Designing a minibinder against a cyanobacterial addiction module antitoxin

The binder covered a surface where the target's first strand lay beside two helices, forming a hydrophobic patch with a largely basic rim. The target was an addiction module antitoxin from Cyanophyceae, possibly a single domain of it.

Target sequence: MVEIRFTEPFRKRIKKLAKRYRSIQKDIAPIIKQLQEGILIGEQITDIKATVFKVRAKNSDIPSGKSGGYRLIYQVISPTLILLLVIYAKSDQITISSTEIKRLIQETFNQ

The starting design, a helical minibinder of 82 residues: DEEEEEEDEREFKEFARIVLAQLPPSERPKFLELLRRLKRASDEEEEEIAEEMQELAVRNGVQIADLFKFLVMFEIWKARRR

The two are predicted to dock like this:
Amino acid sequence: MVEIRFTEPFRKRIKKLAKRYRSIQKDIAPIIKQLQEGILIGEQITDIKATVFKVRAKNSDIPSGKSGGYRLIYQVISPTLILLLVIYAKSDQITISSTEIKRLIQETFNQ
Amino acid sequence: DEEEEEEDEREFKEFARIVLAQLPPSERPKFLELLRRLKRASDEEEEEIAEEMQELAVRNGVQIADLFKFLVMFEIWKARRR
Repeated sequence: MVEIRFTEPFRKRIKKLAKRYRSIQKDIAPIIKQLQEGILIGEQITDIKATVFKVRAKNSDIPSGKSGGYRLIYQVISPTLILLLVIYAKSDQITISSTEIKRLIQETFNQ
Repeated sequence: DEEEEEEDEREFKEFARIVLAQLPPSERPKFLELLRRLKRASDEEEEEIAEEMQELAVRNGVQIADLFKFLVMFEIWKARRR
């Protein structure tokens, strides 16, 4: 089992998204379970020194046939520790910059 | 709608029970205290309480997906009240 921790930026994003998308827990909880099992799903972001992945998840609350969904960014700290850094809906935000990801990593490191 | 608010409240309470069942009896009063504080918290206070709930869950081996579901359903219930 891998320890999963929610960072403050991640919690703030979830709070905001939950107000609009009531099914977010059903869409995201399976991803959290896969990560706890040690399955590093998604695509690694290679222009950052830290081990960071981006995962695409469906958004059950958007109309059928509309492209989009959630993007979840997580950092692998160790074989047994993963931090959830941020989540966003593609419909609200096209992408997140490497600068913002680096800032979130630095904030988490400063405890 | 009052019926929808009551259903949302039942749902987050159900996930709270699932989290409580994973805690040793000695830690359950702490989670219940955090829940009481959470229900009346400002947005800033919510973040502090959620962090405390996460620390409690992690140190006791709670399935973090269950805490996640609880936190989401709480926010949905809170948003409907407005």

The binder's fourth helix lay across the patch, while its third helix met the target's strand and the nearby R11 and K15. All structures and outcomes here were computed, and none was confirmed by experiment.

1. The change A50V, in the third helix, made predicted binding stronger. Alanine had only grazed target R11, whereas valine rested against it, probably because its extra methyl groups reached the arginine's aliphatic stem. Binder V62 and I64 also gained backbone hydrogen bonds to target Q36. This mutant became the current lead.

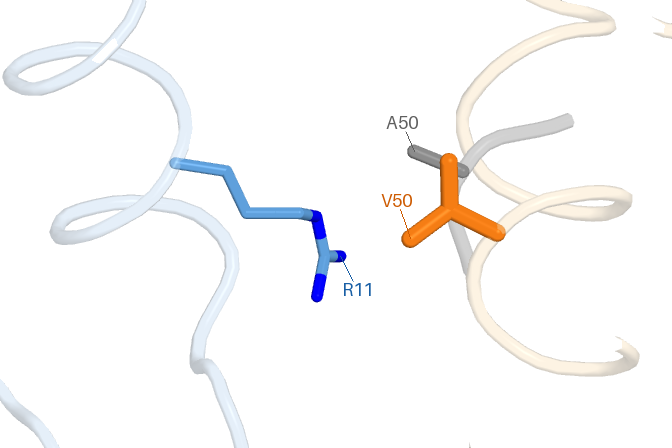
A50V beside target R11, with the old side chain gray, the new one orange and the target blue. These views use one predicted model apiece and draw its polar contacts as dashes; some don't hold up in repeat predictions, and the text doesn't count them.

2. With V58I/I76L/R80A, predicted binding was weaker, and the mutant was dropped. Binder I58 touched target R5 as well as E3, L76 kept the contacts with target A18 and R22, and A80 removed a positive charge near that arginine. Binder A79 lost contact with target K19, but these shifts did not clearly explain the decline.

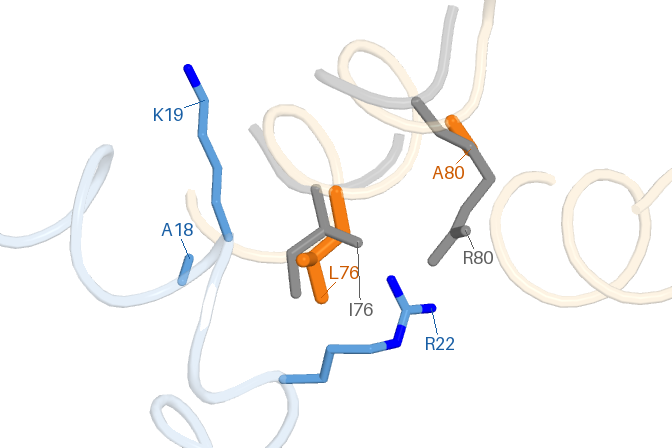
I76L and R80A near target A18, K19 and R22.

3. Predicted binding was far weaker for V50A/Q63N/K69M. The binder could not be placed reliably, so its new contacts were unknown. The changes undid the helpful valine, altered a loop at the interface edge, and replaced a lysine that had lain against target Q25 and A29. Their effects could not be separated.

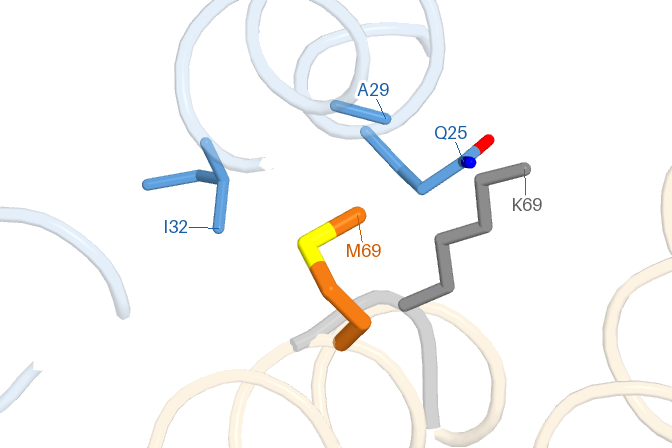
K69M with target Q25, A29 and I32.

4. D8F, in the first helix, gave weaker predicted binding. The aspartate's salt bridge to target R22 gave way to a phenylalanine contact. Binder E4 picked up a bridge to that arginine, while binder K78 came near the like-charged target K15. The ring may have been a poorer partner than the acid, at least in this background.

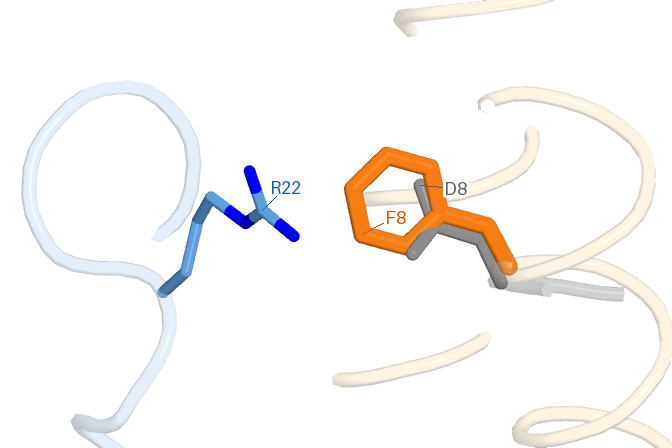
D8F next to target R22.

5. Shortening a side chain with I64V left predicted binding weaker. At the start of the fourth helix, valine still touched target I4, F6, I32 and Q36, but the backbone hydrogen bonds from binder positions 62 and 64 to target Q36 disappeared. The smaller residue probably let the backbone settle differently.

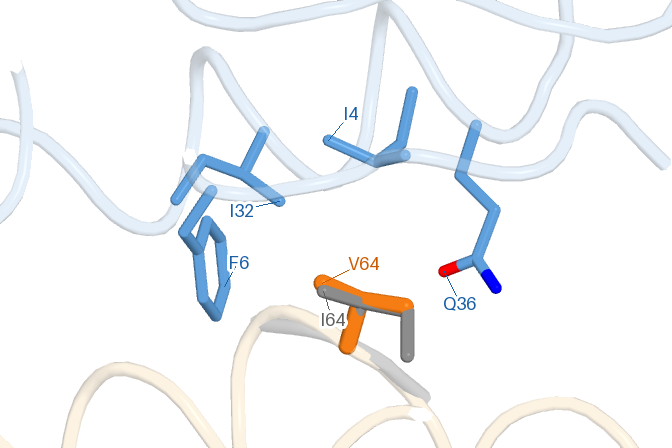
I64V among target I4, F6, I32 and Q36.

6. The mutant E47D/A65V/L71K had much weaker predicted binding, and no dependable complex emerged. Previously, binder E47 had paired with target R11, A65 had sat against target A29 and I32, and L71 had covered target F6. A charge on the hydrophobic patch or crowding at position 65 could have been responsible, but neither was tested alone.

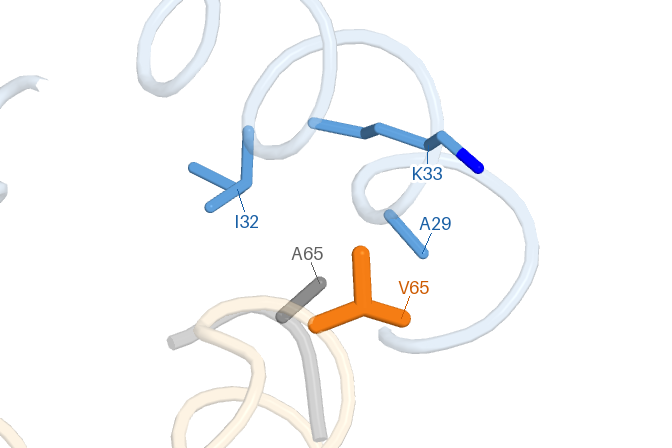
A65V facing target A29, I32 and K33.

7. For E55D/I64M/I76L, predicted binding was stronger. Binder D55 formed a salt bridge with target R5, which the glutamate had scarcely reached in the current lead. M64 gave up target I32 but kept I4, F6 and the backbone hydrogen bond to Q36, and L76 made the same contacts as isoleucine. The bridge was a plausible contributor, though it was not isolated. All three changes joined A50V in the current lead.

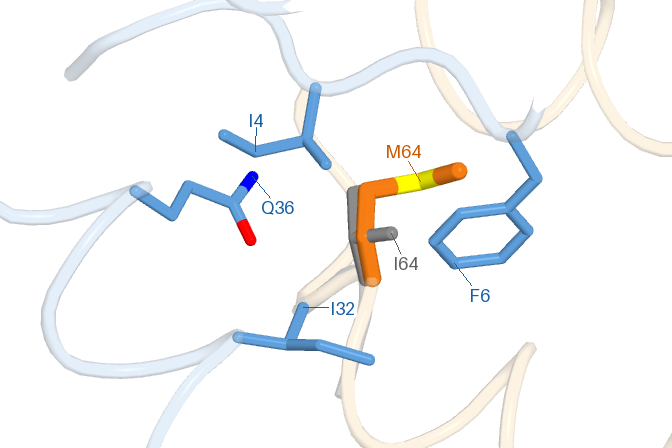
I64M with target I4, F6, I32 and Q36.

8. F68E made predicted binding far weaker. From the fourth helix, phenylalanine had reached into the middle of the patch, among target F6, F10, I14, I28 and I32. With glutamate, the binder adopted a different pose, in which E68 paired with target R11 close to the like-charged E8. The cost of burying a carboxylate among nonpolar groups likely drove the rearrangement.

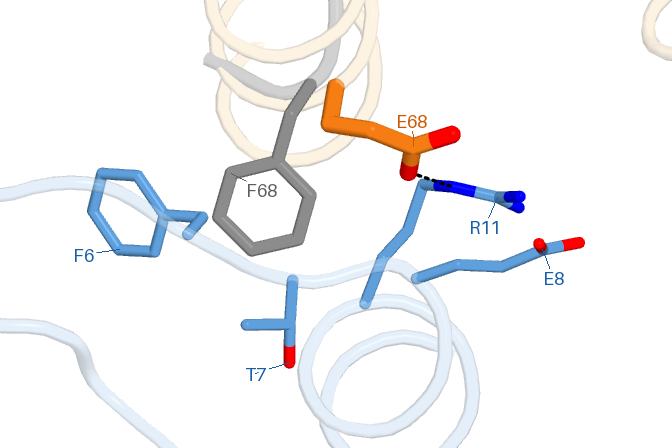
F68E near target F6, T7, E8 and R11, with the old binder laid onto the new pose.

9. Weaker predicted binding followed M64F/M73L/L76F. Binder F64 reached further, to target R5, I32 and L84, but the backbone hydrogen bonds to target Q36 were lost, as with valine there. L73 lost methionine's contact with target Q25, while F76 kept leucine's partners. Fit at position 64 may have mattered more than reach, although the other changes could have contributed.

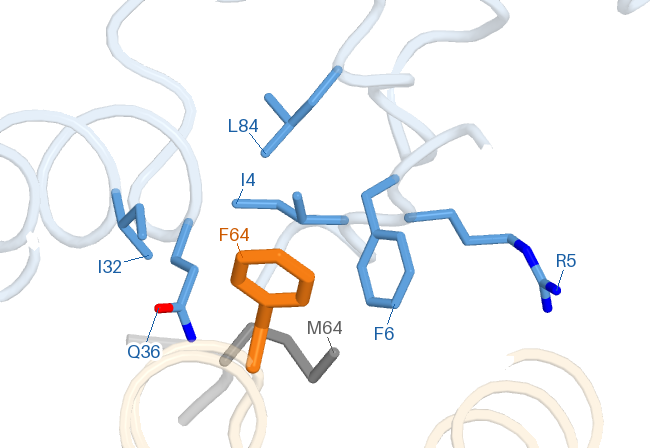
M64F among target I4, R5, F6, I32, Q36 and L84.

10. With G61V/A65V/L76Y, predicted binding became much weaker. Loop position 61 stayed marginal, and Y76 added hydrogen bonds to the backbone of target Y21 and R22. V65 lost alanine's contacts with target I32 and K33, and made a backbone hydrogen bond to Q36 as binder V62 lost its own. Binder F68 and K69 also shed contacts, suggesting that valine had nudged the fourth helix.

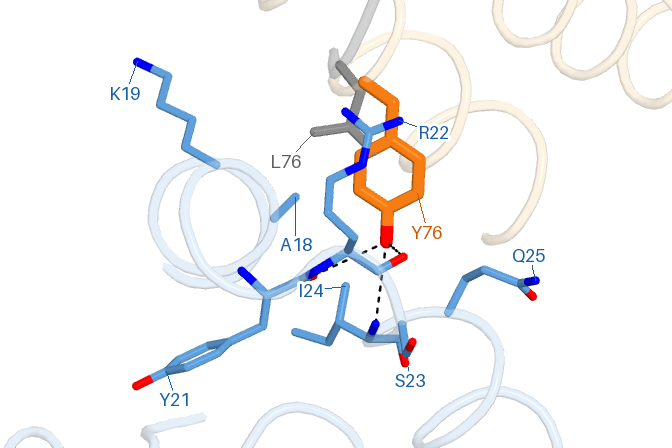
L76Y near target A18, Y21, R22 and Q25.

11. D55W/G61L/A65M/E75D also yielded far weaker predicted binding. Tryptophan abolished the salt bridge to target R5, L61 hardly met the target, and M65 retained alanine's neighbors. Binder D75 gained a bridge to target R11 while binder E51 lost one. The missing charge pair at position 55 and the bulk at 65 were both plausible causes.

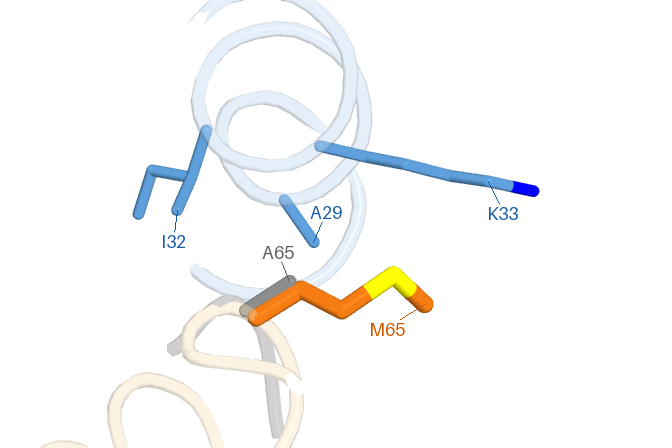
A65M beside target A29, I32 and K33.

12. For E46R/Q63R/E75Q/A79L, predicted binding was far weaker, with no trustworthy placement of the binder. Binder E46 had formed a salt bridge with target K15 and E75 had leaned on the same lysine, while Q63 and A79 were peripheral. Removing two acids and adding two arginines probably suited the basic rim poorly.

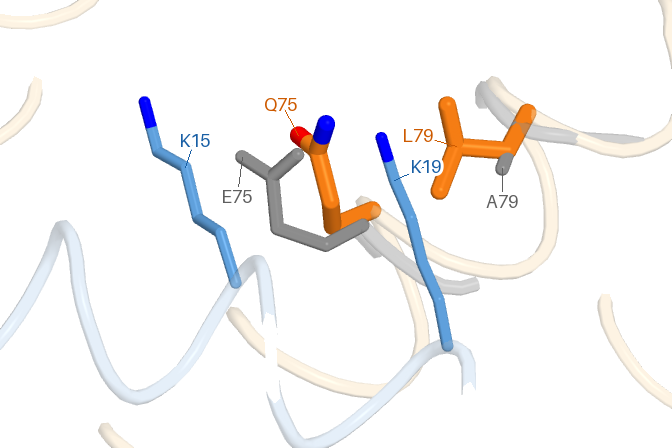
E75Q and A79L near target K15 and K19, with the mutant laid onto the earlier design's pose.

13. D8F/E46D/V58D left predicted binding about the same, so the current lead stayed. Binder D46 preserved the bridge to target K15, D58 put an acid beside target E3, and binder E4 again replaced D8 in pairing with target R22. The contacts did not explain why D8F, unfavorable alone, was tolerated here.

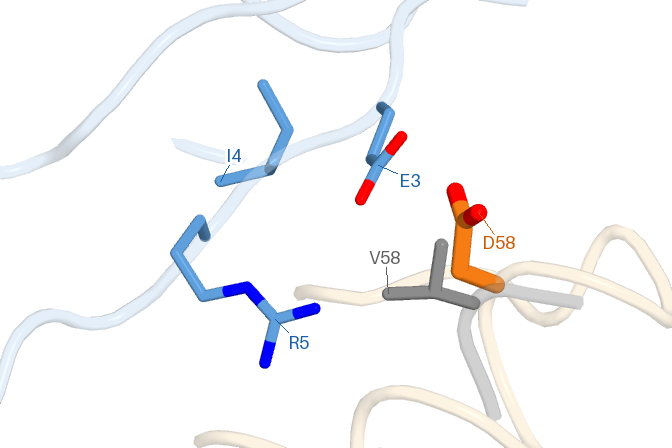
V58D alongside target E3, I4 and R5.

14. Predicted binding was essentially unchanged by E47N, and the mutant was not kept. This third-helix glutamate had formed salt bridges with target R11 and K15 but sat near the acidic target E8. Asparagine touched that acid and hydrogen-bonded to the arginine, so lost attraction and relieved repulsion may have cancelled.

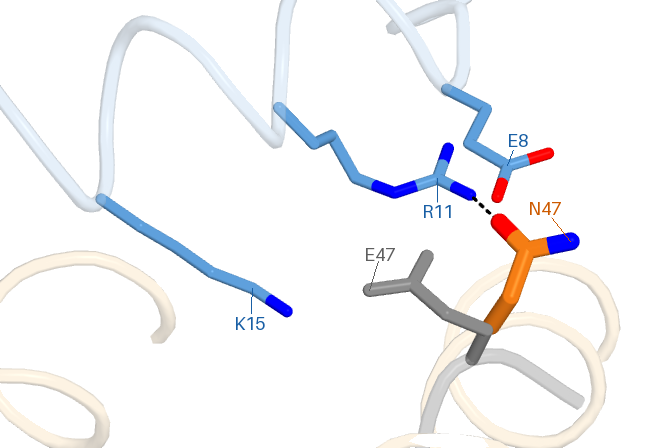
E47N with target E8, R11 and K15.

15. The combination E47N/K69R/M73F/E75W gave stronger predicted binding and became the current lead. Binder W75 spread over target R11, I14 and K15, where glutamate had touched only the lysine. R69 added a hydrogen bond to target Q25 and contact with K26, F73 stayed against target Q25, and N47 hydrogen-bonded to target E8 and R11. Since E47N alone was neutral, the gain probably involved the fourth-helix changes, whose separate shares were unknown.

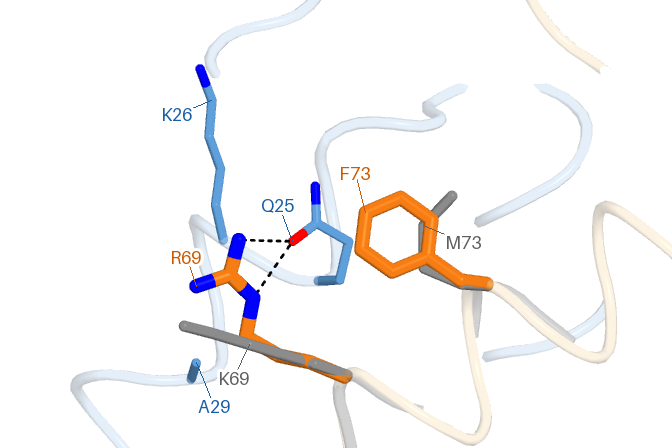
K69R and M73F near target Q25, K26 and A29.

16. N47K/Q54P/L76K/R80Y made predicted binding weaker. K47 lost asparagine's hydrogen bonds, and proline, which tends to disrupt helices, removed the bond from binder Q54 to the backbone of target F6. K76 gained hydrogen bonds but brought positive charge beside target R22, even as Y80 removed one there. The losses along the third helix may have outweighed the new bonds.

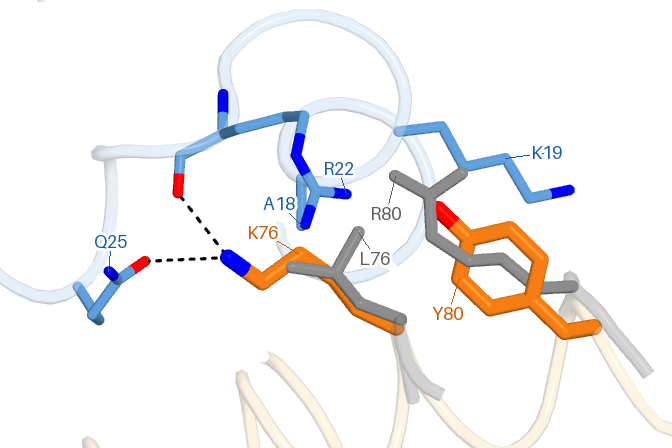
L76K and R80Y near target A18, K19, R22 and Q25.

The best design was mutant 15, which carried E47N/A50V/E55D/I64M/K69R/M73F/E75W/I76L and had far stronger predicted binding than the start.

Final sequence: DEEEEEEDEREFKEFARIVLAQLPPSERPKFLELLRRLKRASDEEENEIVEEMQDLAVRNGVQMADLFRFLVFFWLWKARRR

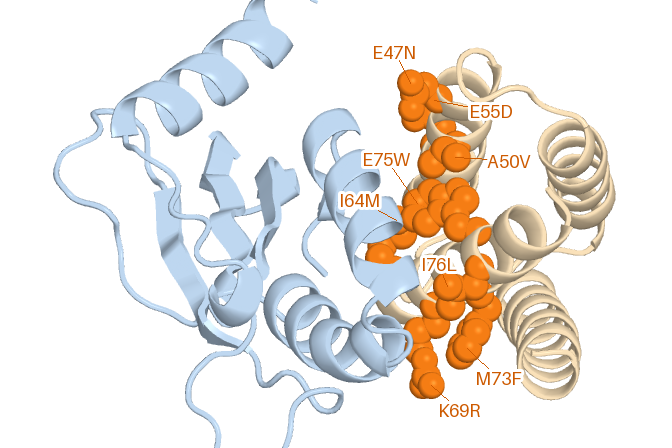
The final complex, with the target pale blue, the binder pale orange and side chains that differ from the start as orange spheres.

Overall, the predictions favored a nonpolar center with acidic and polar support. Binder F68 occupied the target's hydrophobic patch, with L67 and L71 covering target F6. Isoleucine or methionine at binder position 64 preserved backbone hydrogen bonds to target Q36, and valine at 50 reached target R11. Around the rim, the favored design set binder E46, E51 and D55 against target K15, R11 and R5, binder E7 and D8 against target R22, and binder Q54 against the strand backbone. Binder R69, F73 and W75 were favored as a group.

The predictions argued most directly against an acid at binder position 68 and valine at 64. On the less certain evidence of combined changes, they also disfavored larger residues at 61 and 65, lysine at 71, proline at 54, and exchanging acids for bases opposite the target's basic rim.